# Tuning a minibinder against nicotinamide-nucleotide adenylyltransferase

The starting design is an 82-residue minibinder that lays two helices against its target and slots a short strand between the target's own strands. That target is nicotinamide-nucleotide adenylyltransferase from unclassified Halobacteriales.

Target sequence: MHRFRDPWRHCVYDELIVGIGSADDSHTIRNPFTAGERIMMITKTLESVGITTYTVPIEDLDRNSVWVSHVESMSPRFEVAYSNNPLVIQLFIEAGVEVRQTTMYNRDDLKGSEIRELMIEGGDWQQYVPQAVVEVVDEINGIQRIRTIHRD

Starting design: QAFGFSREYFDELWKEIREIEAAAEDEEDAAARNDAAMELLVIFVFELFSILGDDDDFVLLRRRRRRRRRRRRRRRRRRRRR

This is the structural model for those sequences.
């Protein structure tokens, strides 16, 4: 698709930075995938969207007062932050960054944790996620990993 | 029971994003529609985050440098004697 023009060229903000929190956490029930695996899932899912995306892993710091500076050191320049975490929102506000919240799409929906429960139980979880996520989970043998961790 | 969170949901959300962008008629209208599409894209990414784990993911937006100043000669009317 070398002839595609940037479909986002008219947006006020036209490049996306995806912050992968808790990047040093993996192989737990709540966070089963490594940061690199999460990056791969996000990258493949967004390939068809056509927006320039940078993905930056951010490990947990035990120093909230420097957290935004750390994000700024790991990230290209940015103008707006989106978060639904009250602490993250407050830290960006105190740093003078414009912060926005999303309203989650109103749906009678399966939570992400319920999808992971289907993975454990052998349910048909694949129908609830983008195809790229299915492909990466298969590549990394992610179902076996989640089941093994669940038993521990 | 029908779940709202499905591959069809992601596909429909992406389709809506593309339709909003494609419907633009001029540059001002395109800008407003593309900002709406950006908001939907951010929602889409947060939905994806919830599948991947219970972490404190976030999204940042940036503005790329728009246009390099180009020495754009005015398109002269072709002085073709036609």
């Amino acid at each position: 698709m070398h002839r595609f023009r940037d479909p986002w060229r008219h947006c006020v903000y036209d490049e996306l930075i995806v912050g992968i929190g808790s990047a040093d956490d993996s192989h737990t029930i709540r966070n089963p995938f490594t940061a690199g695996e999460r990056i791969m899932m996000i990258t493949k899912t967004l390939e068809s969207v056509g927006i320039t995306t940078y993905t930056v892993p951010i490990e947990d710091l035990d120093r909230n007062s420097v957290w935004v500076s750390h994000v700024e050191s790991m990230s290209p320049r940015f103008e707006v932050a989106y978060s639904n975490n009250p602490l993250v929102i407050q830290l960006f506000i105190e740093a003078g960054v414009e912060v926005r919240q999303t309203t989650m799409y109103n749906r009678d929906d399966l939570k992400g944790s319920e999808i992971r429960e289907l993975m454990i139980e052998g349910g048909d979880w694949q129908q609830y996620v983008p195809q790229a996520v299915v492909e990466v989970v298969d590549e990394i043998n992610g179902i076996q990993r989640i089941r093994t961790i669940h038993r521990d | 029971q029908a779940f709202g969170f499905s591959r069809e949901y992601f596909d429909e959300l992406w389709k809506e994003i593309r339709e909003i962008e494609a419907a633009a008629e001029d540059e001002e209208d395109a800008a407003a529609r593309n900002d709406a599409a950006m908001e939907l894209l951010v929602i889409f990414v947060f939905e994806l985050f919830s599948i991947l784990g219970d972490d404190d993911d976030f999204v940042l937006l940036r503005r790329r440098r728009r246009r390099r100043r180009r020495r754009r000669r005015r398109r002269r009317r072709r002085r073709r004697r036609r």

The binder's second helix sets Leu48 and Leu52 against target Ile42 and its neighbours. An acidic loop then passes target arginines and leads into the strand, residues 59 to 63. All structures and binding outcomes here are computed predictions, not measurements.

Each step mutates the parent, meaning the best design so far. Residues belong to the binder unless marked as the target's.

## Step 1: Tyrosine in place of Asn34, serine in place of Phe58

Q: Is this variant expected to bind the target less well than the parent?

A: No, comparable binding is expected, and the parent stays. Loop residue 58 trades packing against target Ile58, Trp67 and Val71 for a hydrogen bond to target Gly21. The pose shifts and Tyr34 reaches target Tyr13 and Asp14, which may compensate.

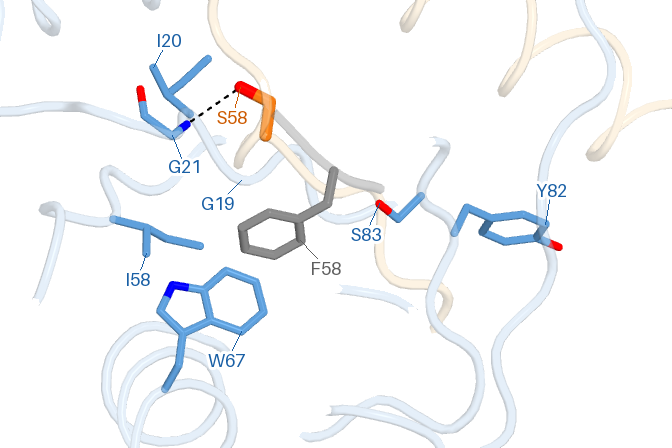
Serine (orange) in place of Phe58 (gray), with target Gly21, Ile58 and Trp67 in blue. These views use one predicted model apiece and draw its polar contacts as dashes; only those that persist from model to model count as bonds in the text.

## Step 2: Tyrosine in place of Phe58, arginine in place of Leu61

Q: In the model, do these mutations tighten or loosen the complex?

A: Neither; modelled binding is similar, so the parent remains. Tyr58 preserves the old ring's contacts. On the strand, Arg61 gains a salt bridge to target Asp14 but approaches target Arg100, so attraction and repulsion may cancel.

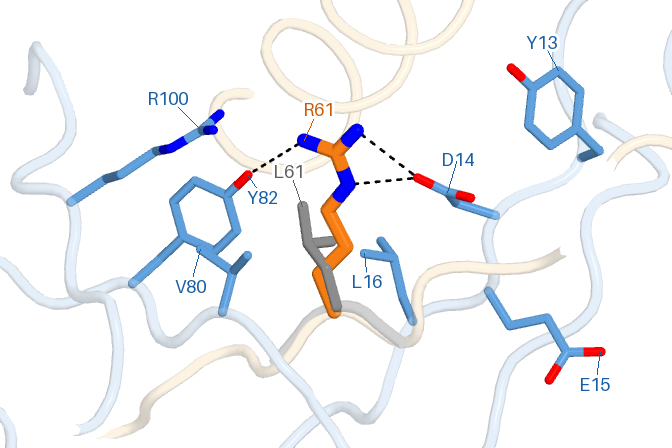
Arginine in place of Leu61, with target Asp14, Tyr82 and Arg100.

## Step 3: Glutamine in place of Asp54, tryptophan in place of Arg62

Q: Does this pair strengthen or weaken the modelled complex?

A: It weakens the predicted complex and is discarded. Loop residue 54 loses its salt bridge to target Arg116, while strand residue 62 loses its bridge and backbone pairing with target Glu15. Either loss could matter.

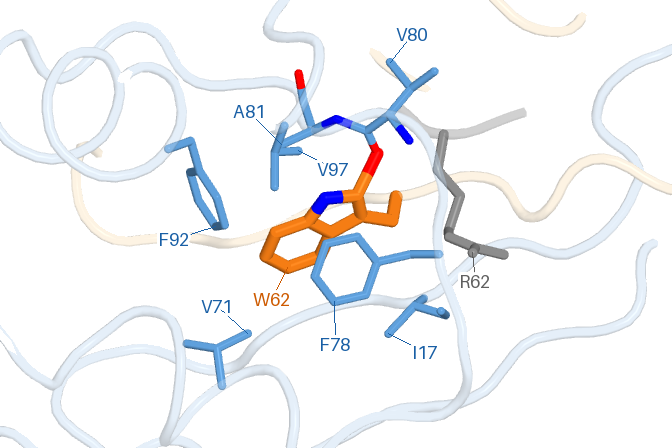
Tryptophan in place of Arg62, with target Ile17, Phe78 and Val80.

## Step 4: Glutamine in place of Phe49, histidine in place of Arg62

Q: Could you help me check whether this version is predicted to bind better than the parent?

A: Yes, it is predicted to, and it becomes the parent. Phe49 in the second helix rests on target Val18 and Ile42, whereas glutamine only grazes the latter. His62 hydrogen-bonds to target Asp14 and pairs with the backbone of target Glu79 and Val80.

The strand slips by a residue: Arg63 inherits the salt bridge to target Glu15, and Leu61 takes over from Leu60 against target Ile17. This register may fit better, though neither mutation can be credited alone.

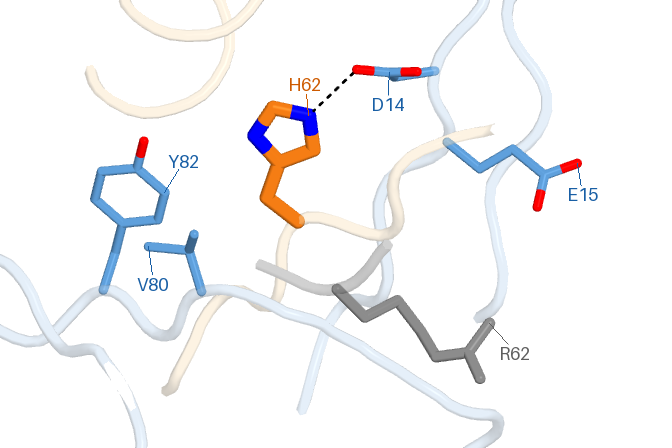
Histidine in place of Arg62, with target Asp14, Glu15 and Val80.

## Step 5: Methionine in place of Arg63, phenylalanine in place of Arg64

Q: If we introduce these, should we expect improvement?

A: No, expect no meaningful change; the parent stays. Salt bridges to target Glu15 and Asp14 disappear, but backbone hydrogen bonds persist, suggesting that the strand's end can do without these charges.

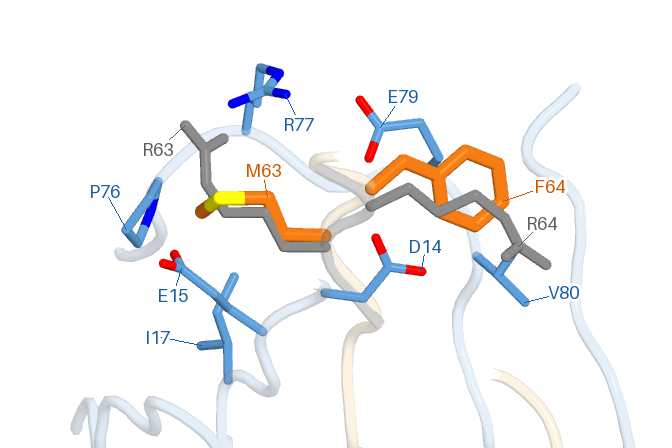
Methionine and phenylalanine in place of Arg63 and Arg64, with target Asp14, Glu15 and Glu79.

## Step 6: Methionine in place of Leu13, histidine in place of Leu52

Q: Would this variant be expected to bind less well?

A: Yes, much weaker binding is predicted, and it is dropped. Position 13 in the first helix has no lasting contact either way. His52 stays beside target Met41 and Ile42 but loses target Val133; a polar ring may suit this greasy patch poorly.

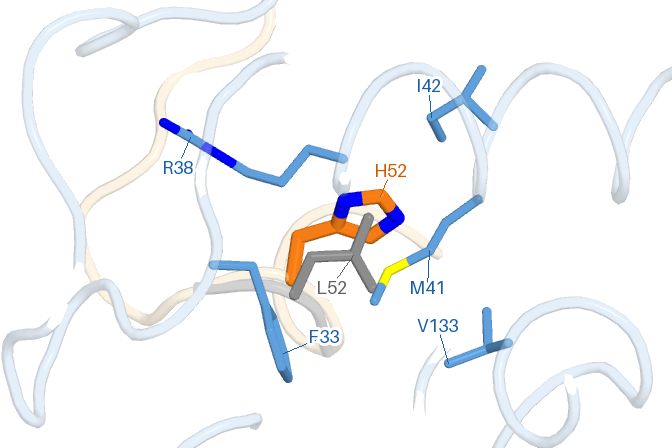
Histidine in place of Leu52, with target Met41, Ile42 and Val133.

## Step 7: Phenylalanine in place of Arg33, arginine in place of Leu60

Q: Does the modelled complex tighten or loosen?

A: It loosens greatly in the model, so the parent stands. Arg60 gives up leucine's packing against target Leu16 and Val18 and its backbone pairing with target Tyr82, plausibly because burying a charge is costly. Helix residue 33 also loses target Cys11.

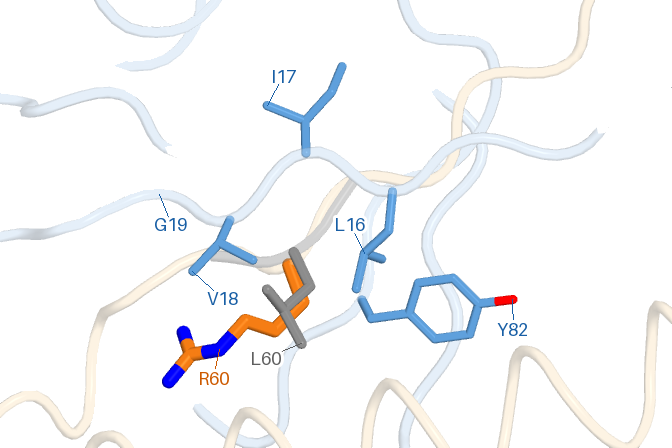
Arginine in place of Leu60, with target Leu16, Val18 and Tyr82.

## Step 8: Glycine in place of Ala37, serine in place of Asp56

Q: Do these mutations strengthen or weaken computed binding?

A: They weaken predicted binding and are set aside. Ser56 loses the loop's salt bridge to target Arg30 and hydrogen bond to target Asn85. Gly37 lets go of target Trp8 and may also destabilize the second helix.

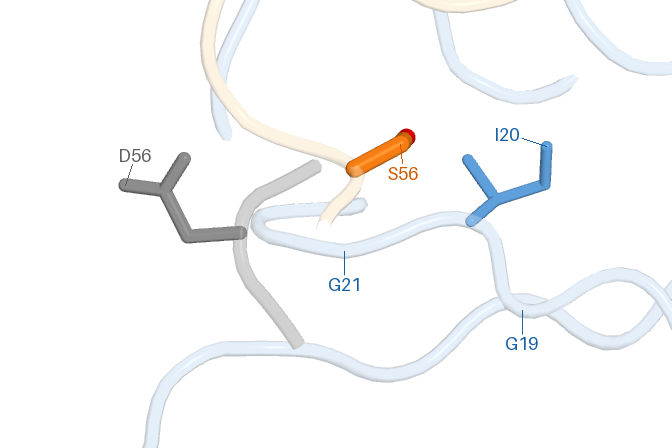
Serine in place of Asp56, with target Gly19, Ile20 and Gly21.

## Step 9: Asparagine in place of Gln1, histidine in place of Leu52

Q: Is this version expected to be a better binder than the parent?

A: No, it is predicted to be poorer and is not kept. Residue 1 stays off the interface, while His52 again loses target Val133. A repeated decline with a different partner mutation points toward the histidine.

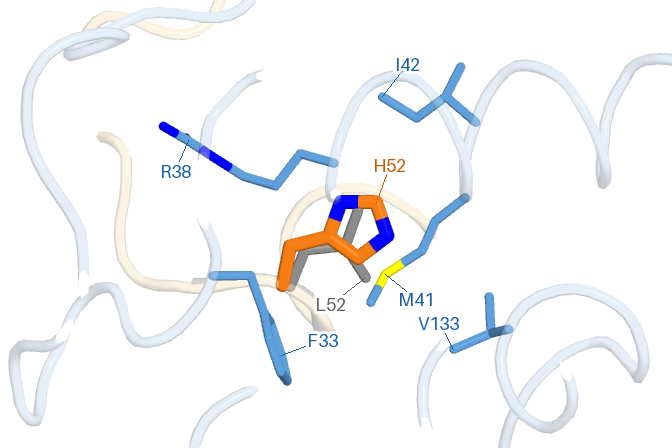
Histidine in place of Leu52, with target Arg38, Ile42 and Val133.

## Step 10: Tryptophan in place of Phe3, lysine in place of Leu48

Q: Should we expect this pair to improve the binder?

A: No, expect a steep decline; the parent stays. Trp3 reaches target Tyr128, but Lys48 loses target Ile42 and Thr45, retaining only target Pro130. A charged side chain probably fits badly on this largely nonpolar surface.

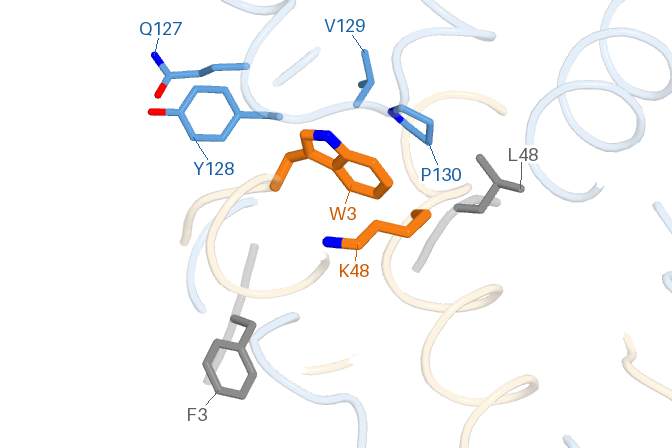
Tryptophan and lysine in place of Phe3 and Leu48, with target Tyr128 and Pro130.

## Step 11: Glycine in place of Val45, asparagine in place of Arg63

Q: Would skipping this variant mean missing a predicted gain in binding?

A: No, predicted binding is about the same, and the parent remains. Helix residue 45 loses target Leu46, with little apparent net cost. Asn63 keeps backbone pairing with target Glu15 and replaces the salt bridge with a hydrogen bond.

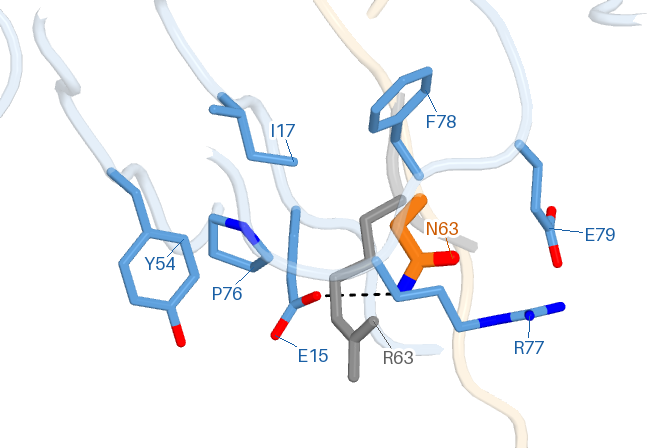
Asparagine in place of Arg63, with target Glu15, Arg77 and Phe78.

## Step 12: Threonine in place of Leu52, tyrosine in place of Phe58

Q: Is this variant expected to bind less well than the parent?

A: Yes, weaker binding is predicted, so neither mutation is kept. Thr52 hydrogen-bonds to target Arg38 but no longer reaches target Ile42 or Val133. Tyr58 leaves target Val18, Ile20 and Ile42. Lost hydrophobic packing at either site could be responsible.

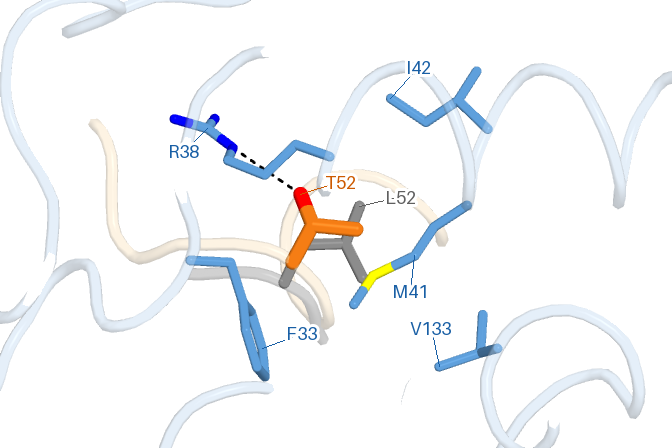
Threonine in place of Leu52, with target Arg38, Met41 and Ile42.

## Step 13: Tyrosine in place of Ala31, glutamate in place of Arg63

Q: In the model, does this pair tighten or loosen the complex?

A: Neither; computed binding is comparable, and the parent holds. As the pose shifts, Glu63 forms a salt bridge with target Arg100, replacing arginine's bridge to target Glu15. On the second helix, Tyr31 adds packing against target Cys11, Val12 and Tyr13, without net benefit.

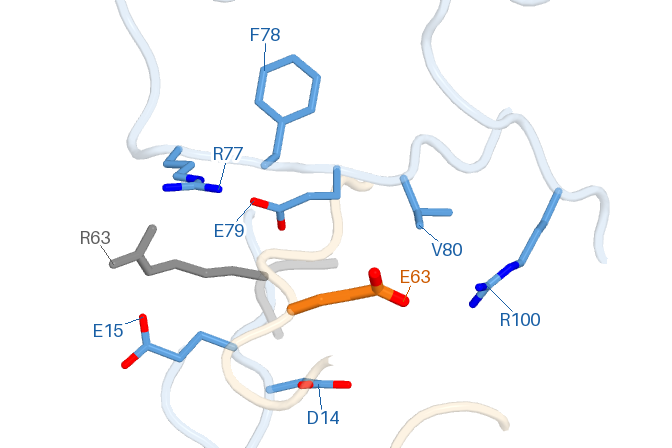
Glutamate in place of Arg63, with target Asp14, Glu15 and Arg100.

## Step 14: Phenylalanine in place of both Leu61 and Arg63

Q: Do these rings strengthen or weaken the modelled complex?

A: They weaken it in the prediction and are dropped. Phe61 leaves target Ile17, Phe78 and Ala81, and Phe63 loses target Glu15. Their backbones find other partners, suggesting that the parent's strand register is disrupted.

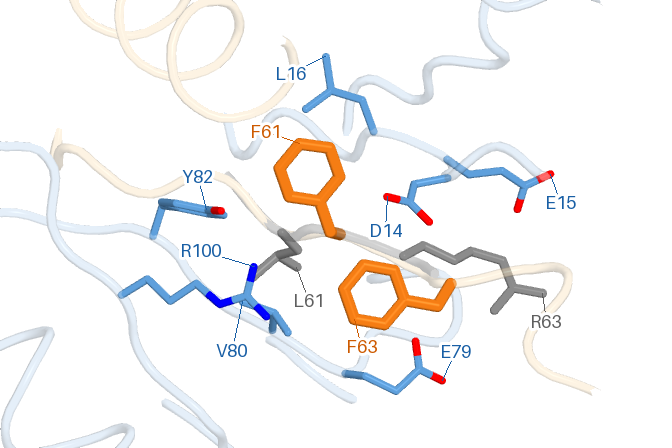
Phenylalanines in place of Leu61 and Arg63, with target Leu16, Glu79 and Val80.

## Step 15: Valine in place of Leu48, alanine in place of Leu61

Q: Could you check whether this version is expected to be the better binder?

A: It is predicted to be poorer, so the parent stays. Val48 retains target Ile42 but loses target Thr45 and Pro130, and Ala61 vacates the patch around target Ile17. Both side chains may be too short.

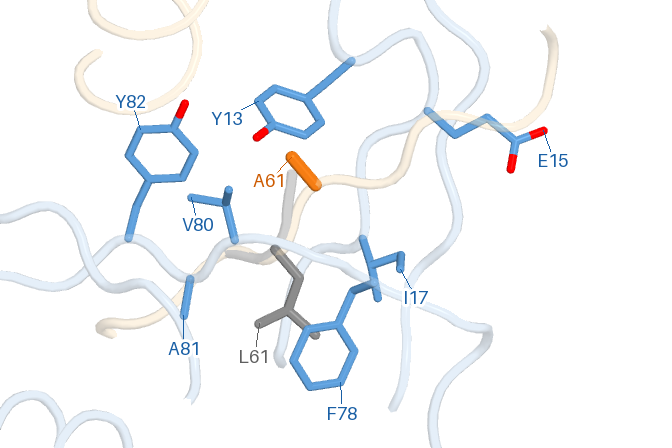
Alanine in place of Leu61, with target Ile17, Phe78 and Ala81.

## Step 16: Glutamine in place of Met38, arginine in place of Leu48

Q: If we introduce these, should we expect the binder to improve?

A: No, expect a large decline; both are discarded. In the parent, Met38 lies against target Asp14, Glu15 and Leu16, and Leu48 against target Ile42, Thr45 and Pro130. The variant cannot be placed reliably, so no new contacts explain the result, though it echoes lysine at 48.

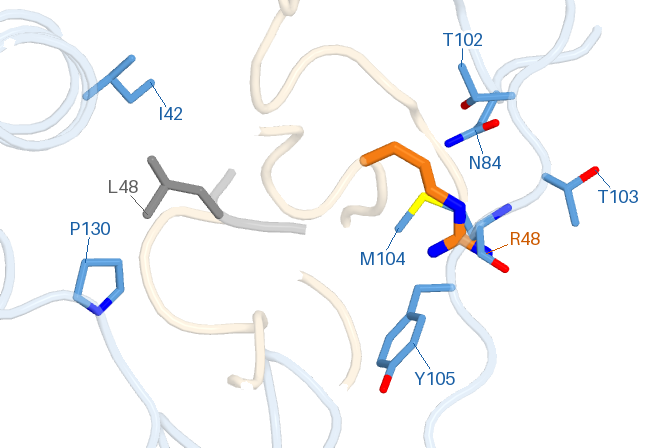
Arginine in place of Leu48, overlaid on the parent's pose, with target Ile42 and Pro130.

## Step 17: Asparagine in place of Phe44, isoleucine in place of Leu52

Q: Would skipping this variant mean missing a predicted gain in binding?

A: Yes, it is predicted to bind better and becomes the parent. Ile52 keeps a nonpolar side chain against target Arg38, Met41 and Ile42. It too loses target Val133, so polarity or shape seems a likelier problem for histidine and threonine than that lost contact.

Asn44 releases target Thr45, while Phe10 of the first helix settles onto target Thr45, Leu46 and Val49. Removing the ring may make room, but neither mutation is tested alone.

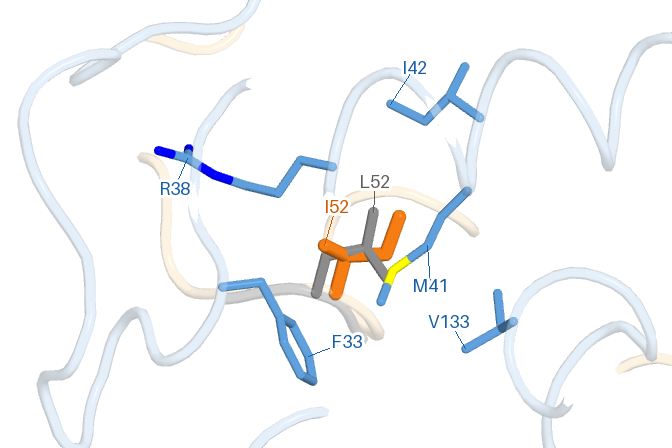
Isoleucine in place of Leu52, with target Arg38, Met41 and Ile42.

## Step 18: Methionine in place of Phe46, phenylalanine in place of Leu60

Q: Would this variant be expected to bind less well?

A: Yes, far weaker binding is predicted, and the parent stands. Helix residue 46 loses target Tyr82 and Thr102. Phe60 finds hydrophobic neighbours, including target Phe78 and Phe92, but switches backbone partner from target Tyr82 to target Ile17, possibly upsetting the strand's register.

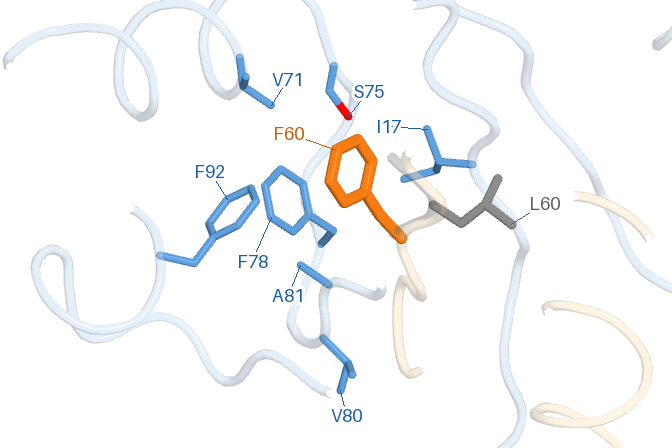
Phenylalanine in place of Leu60, with target Ile17, Phe78 and Phe92.

## The resulting design and what the target wants

The best design comes from step 17 and carries Asn44, Gln49, Ile52 and His62. It is predicted to bind far better than the start, with a confidently modelled interface.

Final design: QAFGFSREYFDELWKEIREIEAAAEDEEDAAARNDAAMELLVINVFELQSIIGDDDDFVLLHRRRRRRRRRRRRRRRRRRRR

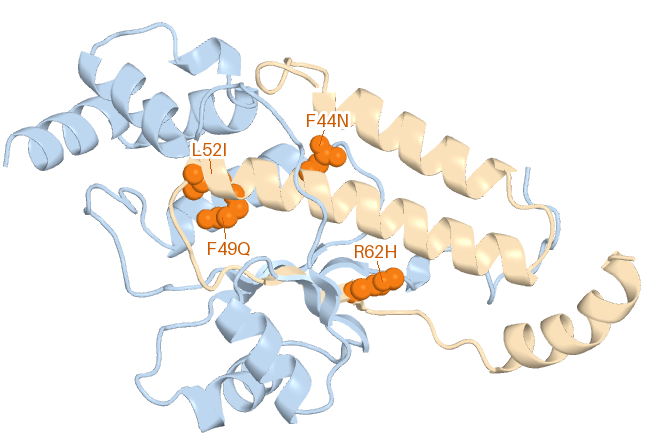
The final complex, with the target pale blue, the binder pale orange and the mutated side chains as orange spheres.

Because the mutations come in pairs, lessons about single positions are inferences. On the second helix, the predictions favor leucine at 48 and isoleucine or leucine at 52, covering the patch around target Ile42, with Phe46 against target Tyr82. Positions 44 and 49 accept polar amides.

In the loop, they favor aspartates at 54 and 56 facing target Arg116 and Arg30. On the strand, they favor leucines at 60 and 61 followed by His62, in the register that pairs Leu60 with target Tyr82 and Leu61 with target Ile17. Position 63 tolerates methionine, asparagine or glutamate as well as arginine.

The predictions argue against positive charge at 48 or 60, polar residues at 52, removing those loop aspartates, shortening Leu48 or Leu61, and putting phenylalanine in place of either strand leucine.